# An antibody Fv against a bacterial DUF433 protein

A tryptophan sits on a helix of this bacterial DUF433 domain-containing protein, amid tyrosines, lysines and acidic side chains. That patch is the site of the antibody Fv examined here.

Target: MKVRKRTELGQYIVADPDICHGQLTFKGTRIMVKSVLYYVAKDKDWDWIAQEYDGSVKREAIAEAVALANDALLEKMGEQRRAA

Starting design: VH: DVQLQESGPSLVKPSQTLSLTCSVTGDSITRGFWSWIRKFPGNRLEYMGFVSYRGSTDYNPSLKSRISITRDTSKNQYYLDLNSVTTEDTATYYCANLQRSYWGQGTLVTVSA VL: DIVLTQSPATLSVTPGNSVSLSCRASQSILEMLHWYQQKSHESPRLLIKYASTLMSGIPSRFSGSGSGTDFTLSINSVETEDFGMYFCQQNLEDPYTFGGGTKLEIK

All structures and outcomes are computed, and none has been checked by experiment. Numbering runs sequentially along each chain rather than following an antibody scheme. Each design is compared with the incumbent, the best so far.

At the start, the heavy chain meets the target's D45, D47, W48, Q51 and E52. The light chain shares W48 and E52 and also reaches S35, Y38, Y39, K42, K44 and Y53.

## Heavy-chain G32N and Q99L

With G32N and Q99L, the design is far less likely to bind, by the model, and has no reliable pose. G32 only grazes target Q51, but Q99, in CDR-H3, packs against target W48 and Q51 and hydrogen-bonds to E52 and the W48 backbone. Leucine cannot make those bonds, a plausible cause, though G32N may contribute.

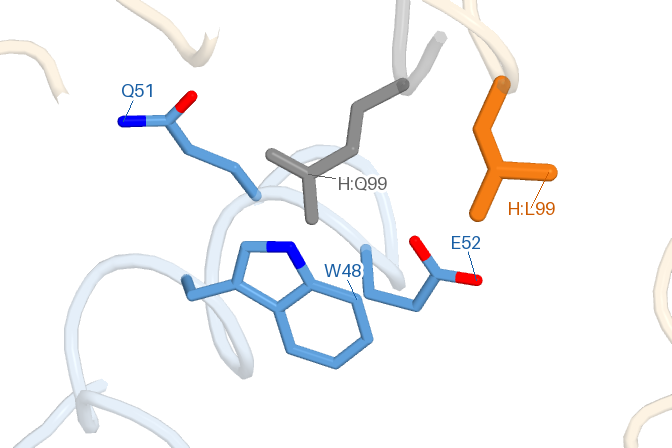
Heavy-chain Q99L is laid onto the earlier pose beside target W48, Q51 and E52, with the old side chain gray, the new one orange and target residues blue. The close-ups each come from a single predicted structure, whose polar contacts are dashed; the text counts only contacts that most of the models share.

## Light-chain L30F and Y96S

L30F with Y96S leaves the predicted chance of binding about the same. Phenylalanine packs on target Y38 as leucine does, while serine gives up the tyrosine's hydrogen bond and packing with W48. A new salt bridge from heavy-chain R100 to target D54 may help compensate. The incumbent stays.

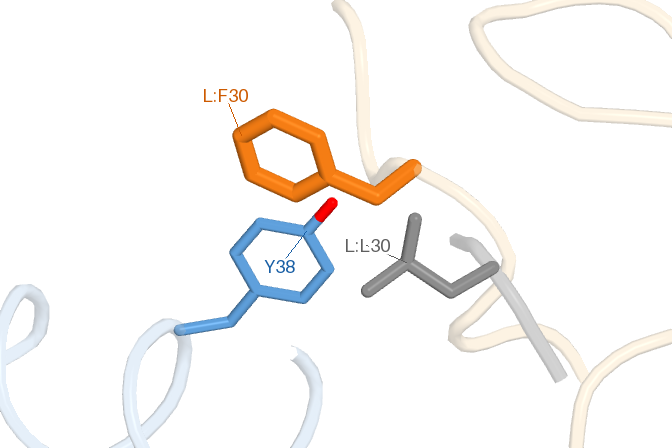
Light-chain L30F is shown with target Y38.

## Heavy-chain Y53R and light-chain D94Q

The model rates Y53R with D94Q far less likely to bind and cannot place it confidently. In the incumbent, heavy-chain Y53 packs on and hydrogen-bonds to target D47, and D94 forms a salt bridge with K44. Arginine would seem to suit an aspartate, but either swap could be responsible.

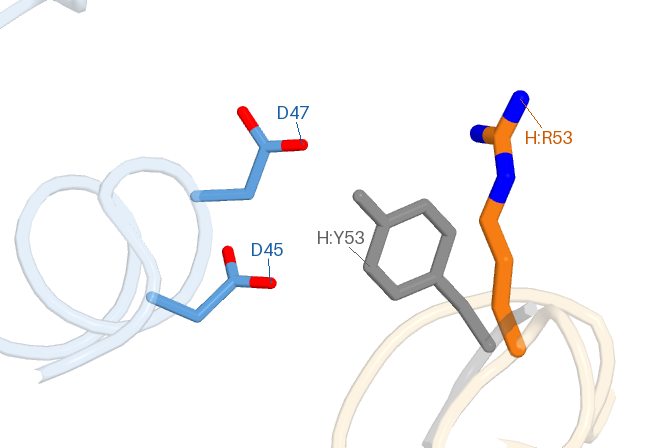
Heavy-chain Y53R is laid onto the earlier pose near target D45 and D47.

## Heavy-chain F33Q and light-chain L92I

F33Q and L92I make binding far less likely in the model, leaving no dependable pose. The F33 ring, in CDR-H1, lies against target D45, D47, W48 and Q51, a broad surface that glutamine probably covers poorly. L92 packs on target Y39 and bonds to K44 through its backbone, so isoleucine's branching could also matter.

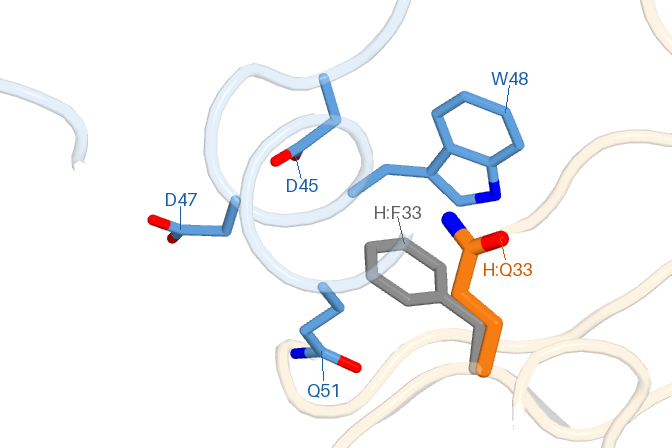
Heavy-chain F33Q is overlaid on the earlier pose with target D45, D47, W48 and Q51.

## Light-chain M32R and N91R

Carrying M32R and N91R, the design is less likely to bind, by the model. R32 hydrogen-bonds to target Y39 but loses methionine's packing on S35. R91, in CDR-L3, trades asparagine's hydrogen bonds to Y39 and E52, and its packing on W48, for a salt bridge with E52. This pair alone cannot show which trade is costly.

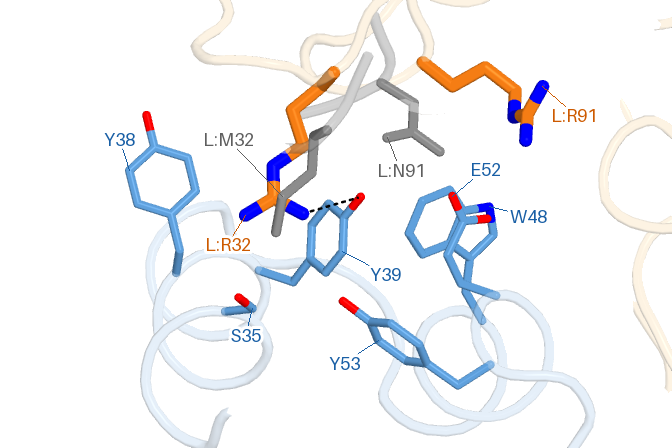
Light-chain N91R and M32R appear with target S35, Y38, Y39, W48, E52 and Y53.

## Light-chain E31D and D94S

E31D with D94S is about as likely to bind as the incumbent, by the model, and is not kept. D31 retains the hydrogen bond to target S35 and packs on the target's M32, while S94 drops the K44 salt bridge. The pose shifts, with heavy-chain F33 leaving target D45 and D47 for E52. The K44 bridge looks dispensable, at least in this arrangement.

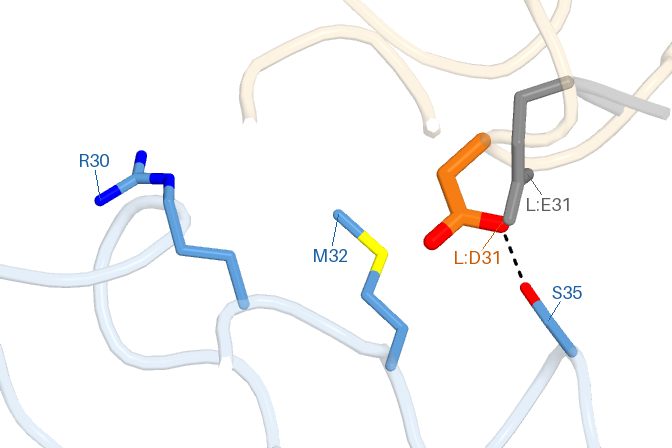
Light-chain E31D is shown near target R30, M32 and S35.

## Light-chain N91L

N91L alone lowers the predicted likelihood of binding. Leucine holds only a backbone hydrogen bond to target Y39 and offers nothing to E52, while neighbouring L92 loses its hold on Y39 and K44. This suggests that position 91 needs a polar partner for the glutamate.

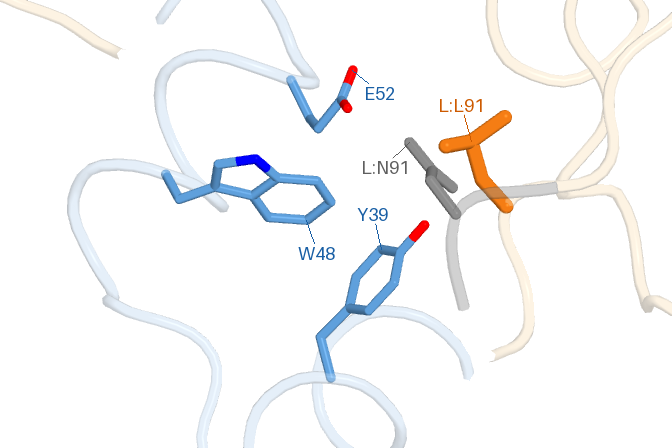
Light-chain N91L appears with target Y39, W48 and E52.

## Heavy-chain Y53V

For Y53V, the model sees about the same chance of binding, so the incumbent stands. Valine still packs on target D47, and the lost hydrogen bond is replaced by a salt bridge from heavy-chain R54. This CDR-H2 position apparently needs neither ring nor hydroxyl.

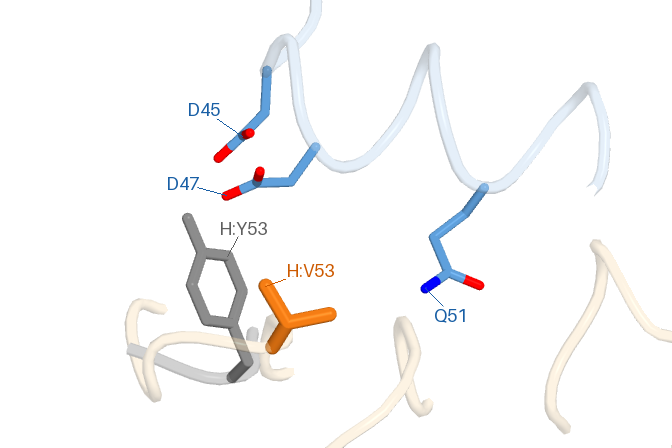
Heavy-chain Y53V is drawn beside target D45, D47 and Q51.

## Heavy-chain Y53R and light-chain E93Y

Y53R paired with E93Y is far less likely to bind, by the model, and yields no trustworthy pose. The swaps remove the tyrosine on target D47 and the glutamate that forms a salt bridge with K42. Both designs with Y53R fare badly, which casts suspicion on it, but each also removes a light-chain acid.

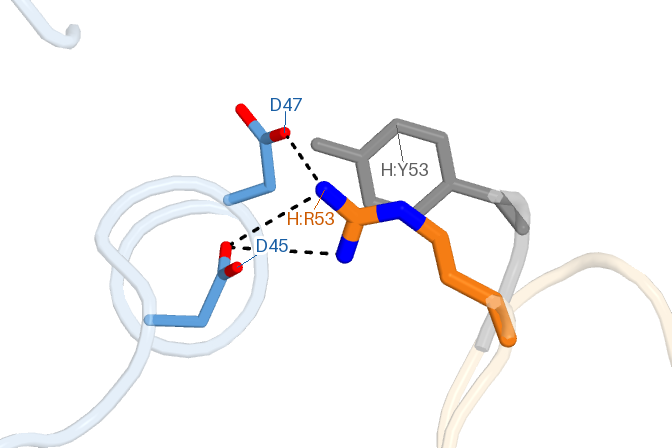
Heavy-chain Y53R is shown with target D45 and D47.

## Light-chain N91R

By itself, N91R is more likely to bind, by the model, and becomes the incumbent. Arginine forms a salt bridge with target E52, and its backbone hydrogen-bonds to Y39. Elsewhere, heavy-chain F50 now packs on W48 and light-chain K49 pairs with D54, although L92 lets go of Y39 and K44. Those gains also appear with N91L, so the E52 salt bridge is the likely difference. The result also points to M32R as the liability in the earlier pair.

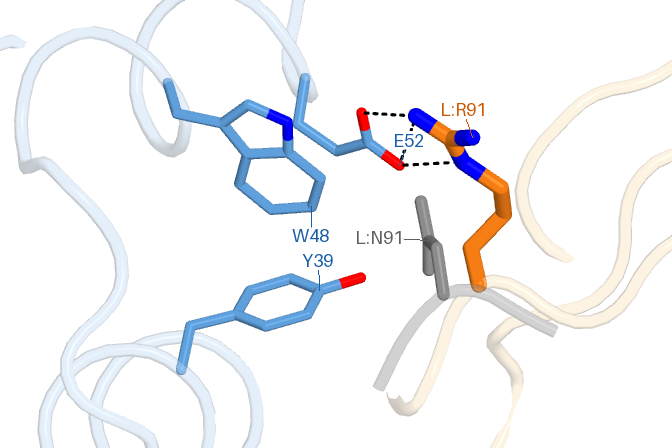
Light-chain N91R is shown with target Y39, W48 and E52.

## Light-chain M32K

Binding becomes less likely, by the model, with M32K. Lysine hydrogen-bonds to target S35 and Y53 and still packs on Y39, but no longer on S35. As with arginine here, new hydrogen bonds bring no benefit, perhaps because burying a charge costs more than they return.

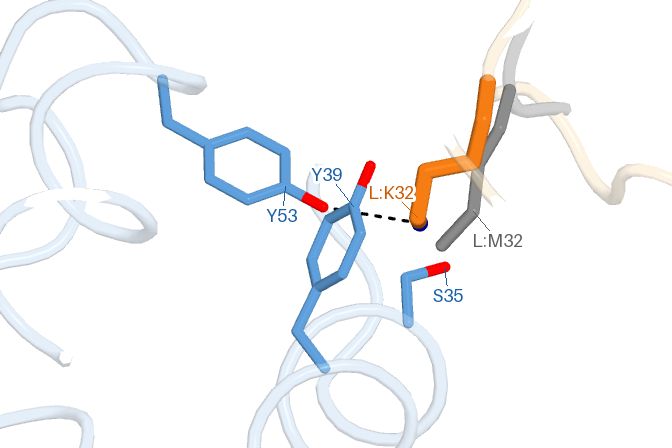
Light-chain M32K appears among target S35, Y39 and Y53.

## Light-chain R91Y

R91Y leaves the design far less likely to bind, by the model, with no settled pose. Tyrosine cannot keep the salt bridge to target E52. Uncharged asparagine is tolerated here, so the bulky, rigid ring probably adds to the damage.

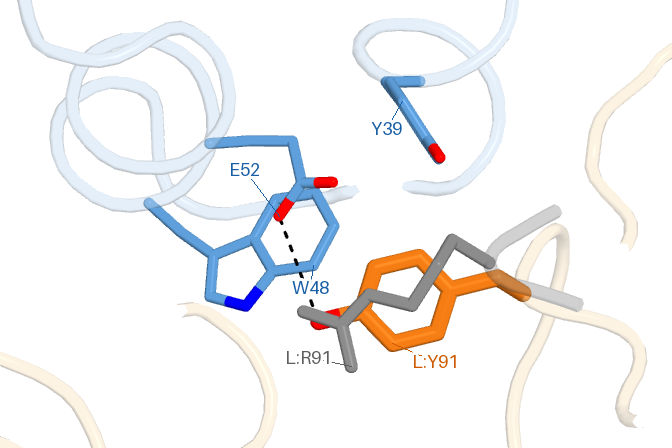
Light-chain R91Y is drawn with target Y39, W48 and E52.

## Heavy-chain R54Y and light-chain L92R

The model finds R54Y with L92R less likely to bind. Y54 reduces a salt bridge with target D45 to a hydrogen bond, and heavy-chain Y53 loses its own bond to D45. R92 keeps leucine's packing on target Y38 and adds a hydrogen bond. The weakened pairing with D45 is a reasonable suspect, though the swaps are not separated.

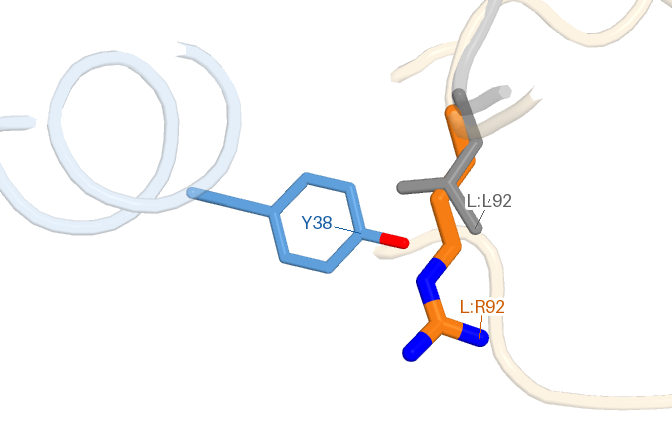
Light-chain L92R is shown against target Y38.

## Heavy-chain Q99E and light-chain L92W

With Q99E and L92W, predicted binding is far less likely and the pose is uncertain. Glutamate keeps glutamine's shape but cannot donate its hydrogen bonds, and would bring negative charge next to target E52. Tryptophan may also be too large where L92 meets target Y38.

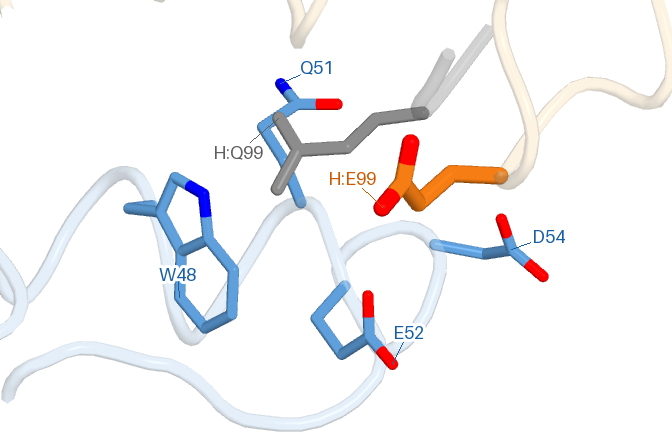
Heavy-chain Q99E appears with target W48, Q51, E52 and D54.

## Heavy-chain Y53L and light-chain E31D

Y53L with E31D is more likely to bind, by the model, and both swaps carry forward. Leucine packs on target D47 without tyrosine's hydrogen bonds to D45 and D47, and heavy-chain R54 now forms salt bridges with both. D31 loses its bond to target S35 and only brushes the surface. A smaller residue at 53 may make room for R54, but valine allows the same D47 bridge without a gain, so the credit stays with the pair.

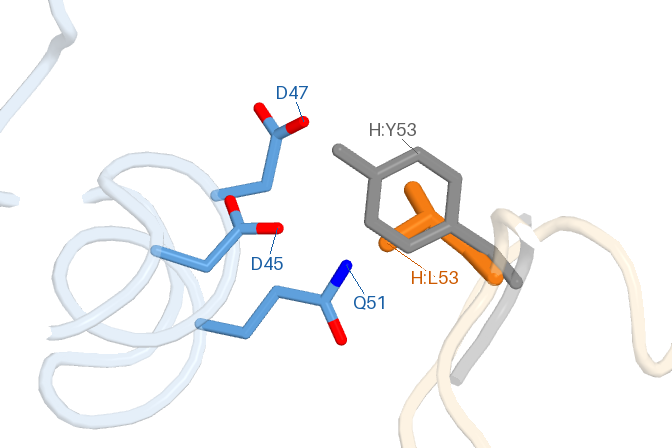
Heavy-chain Y53L is shown beside target D45, D47 and Q51.

## Heavy-chain F33K and light-chain L92R

F33K with L92R comes out far less likely to bind, and the model finds no convincing pose. Lysine could complement target D45 and D47, but lacks the flat ring that also covers W48 and Q51. L92R, beside target Y38, keeps a pose in its earlier design, which makes F33K the stronger suspect.

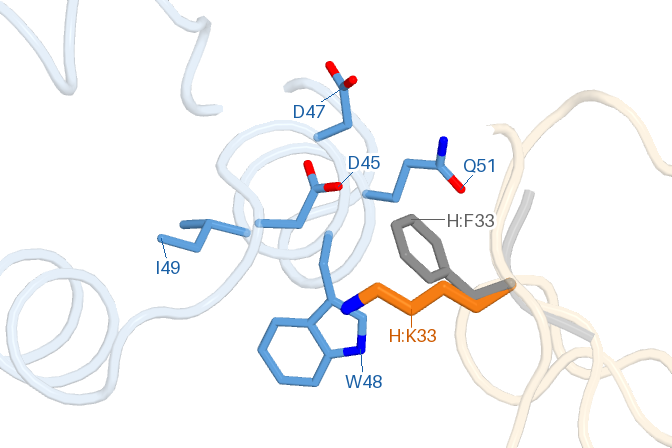
Heavy-chain F33K is laid onto the earlier pose among target D45, D47, W48, I49 and Q51.

## Heavy-chain G32Y and light-chain Y50F

G32Y and Y50F raise the modelled likelihood of binding, giving a new incumbent. Y32, like glycine, hardly reaches target Q51. F50, in CDR-L2, keeps its packing on target E52 and Y53 while shedding hydrogen bonds to Y39 and E52, and light-chain L92 slips off Y38. These contacts do not explain the gain.

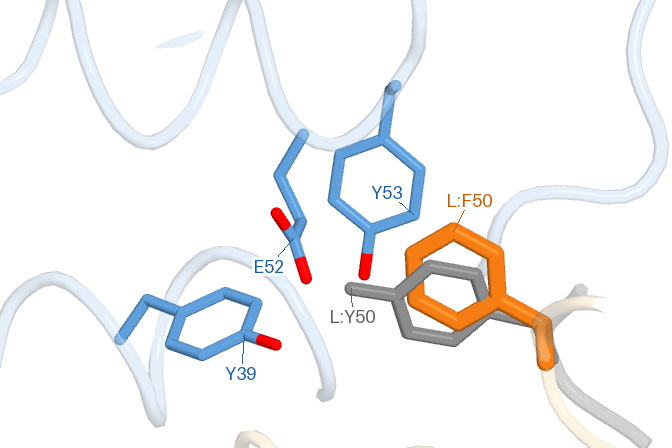
Light-chain Y50F is drawn with target Y39, E52 and Y53.

## Light-chain F50E

The F50E design is less likely to bind, by the model. Glutamate hydrogen-bonds to target Y39 and Y53, but replaces the ring's packing on E52 with a nearby like charge, a probable source of repulsion. The salt bridge from light-chain K49 to target D54 also goes, and the incumbent stays.

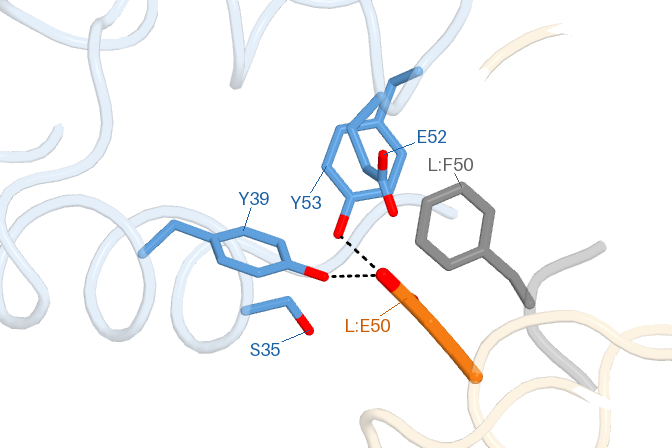
Light-chain F50E appears with target S35, Y39, E52 and Y53.

## The resulting design and what the target wants

The best design carries heavy-chain G32Y and Y53L with light-chain E31D, Y50F and N91R. By the model, it is far more likely to bind than the start, and its interface is confidently predicted.

Final design: VH: DVQLQESGPSLVKPSQTLSLTCSVTGDSITRYFWSWIRKFPGNRLEYMGFVSLRGSTDYNPSLKSRISITRDTSKNQYYLDLNSVTTEDTATYYCANLQRSYWGQGTLVTVSA VL: DIVLTQSPATLSVTPGNSVSLSCRASQSILDMLHWYQQKSHESPRLLIKFASTLMSGIPSRFSGSGSGTDFTLSINSVETEDFGMYFCQQRLEDPYTFGGGTKLEIK

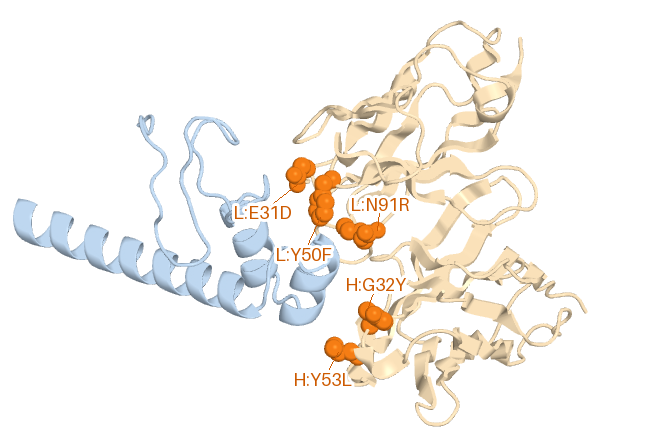
The whole final complex shows the target in pale blue, the binder in pale orange and side chains that differ from the start as orange spheres.

The predictions favor aromatic packing around target W48, supplied by heavy-chain F33 and F50 and light-chain Y96, though the last appears replaceable. They favor keeping heavy-chain Q99 as a neutral donor to target E52 and the W48 backbone. Every design that changes F33 or Q99 loses its pose, always alongside another swap.

Salt bridges surround this core. The best supported is light-chain R91 with target E52. Heavy-chain R54 pairs with D45 and D47, light-chain K49 with D54, and light-chain E93 with K42. Between them, the predictions favor uncharged packing: light-chain M32 on target S35 and Y39, a ring at light-chain 50 on E52 and Y53, and a residue such as leucine at heavy-chain 53 on D47.

The swaps to avoid, by the model, are a positive charge at light-chain 32, an acid facing target E52, and leucine or tyrosine at light-chain 91. Charge appears to help only in particular places, and extra hydrogen bonds do not make up for putting it where uncharged packing serves.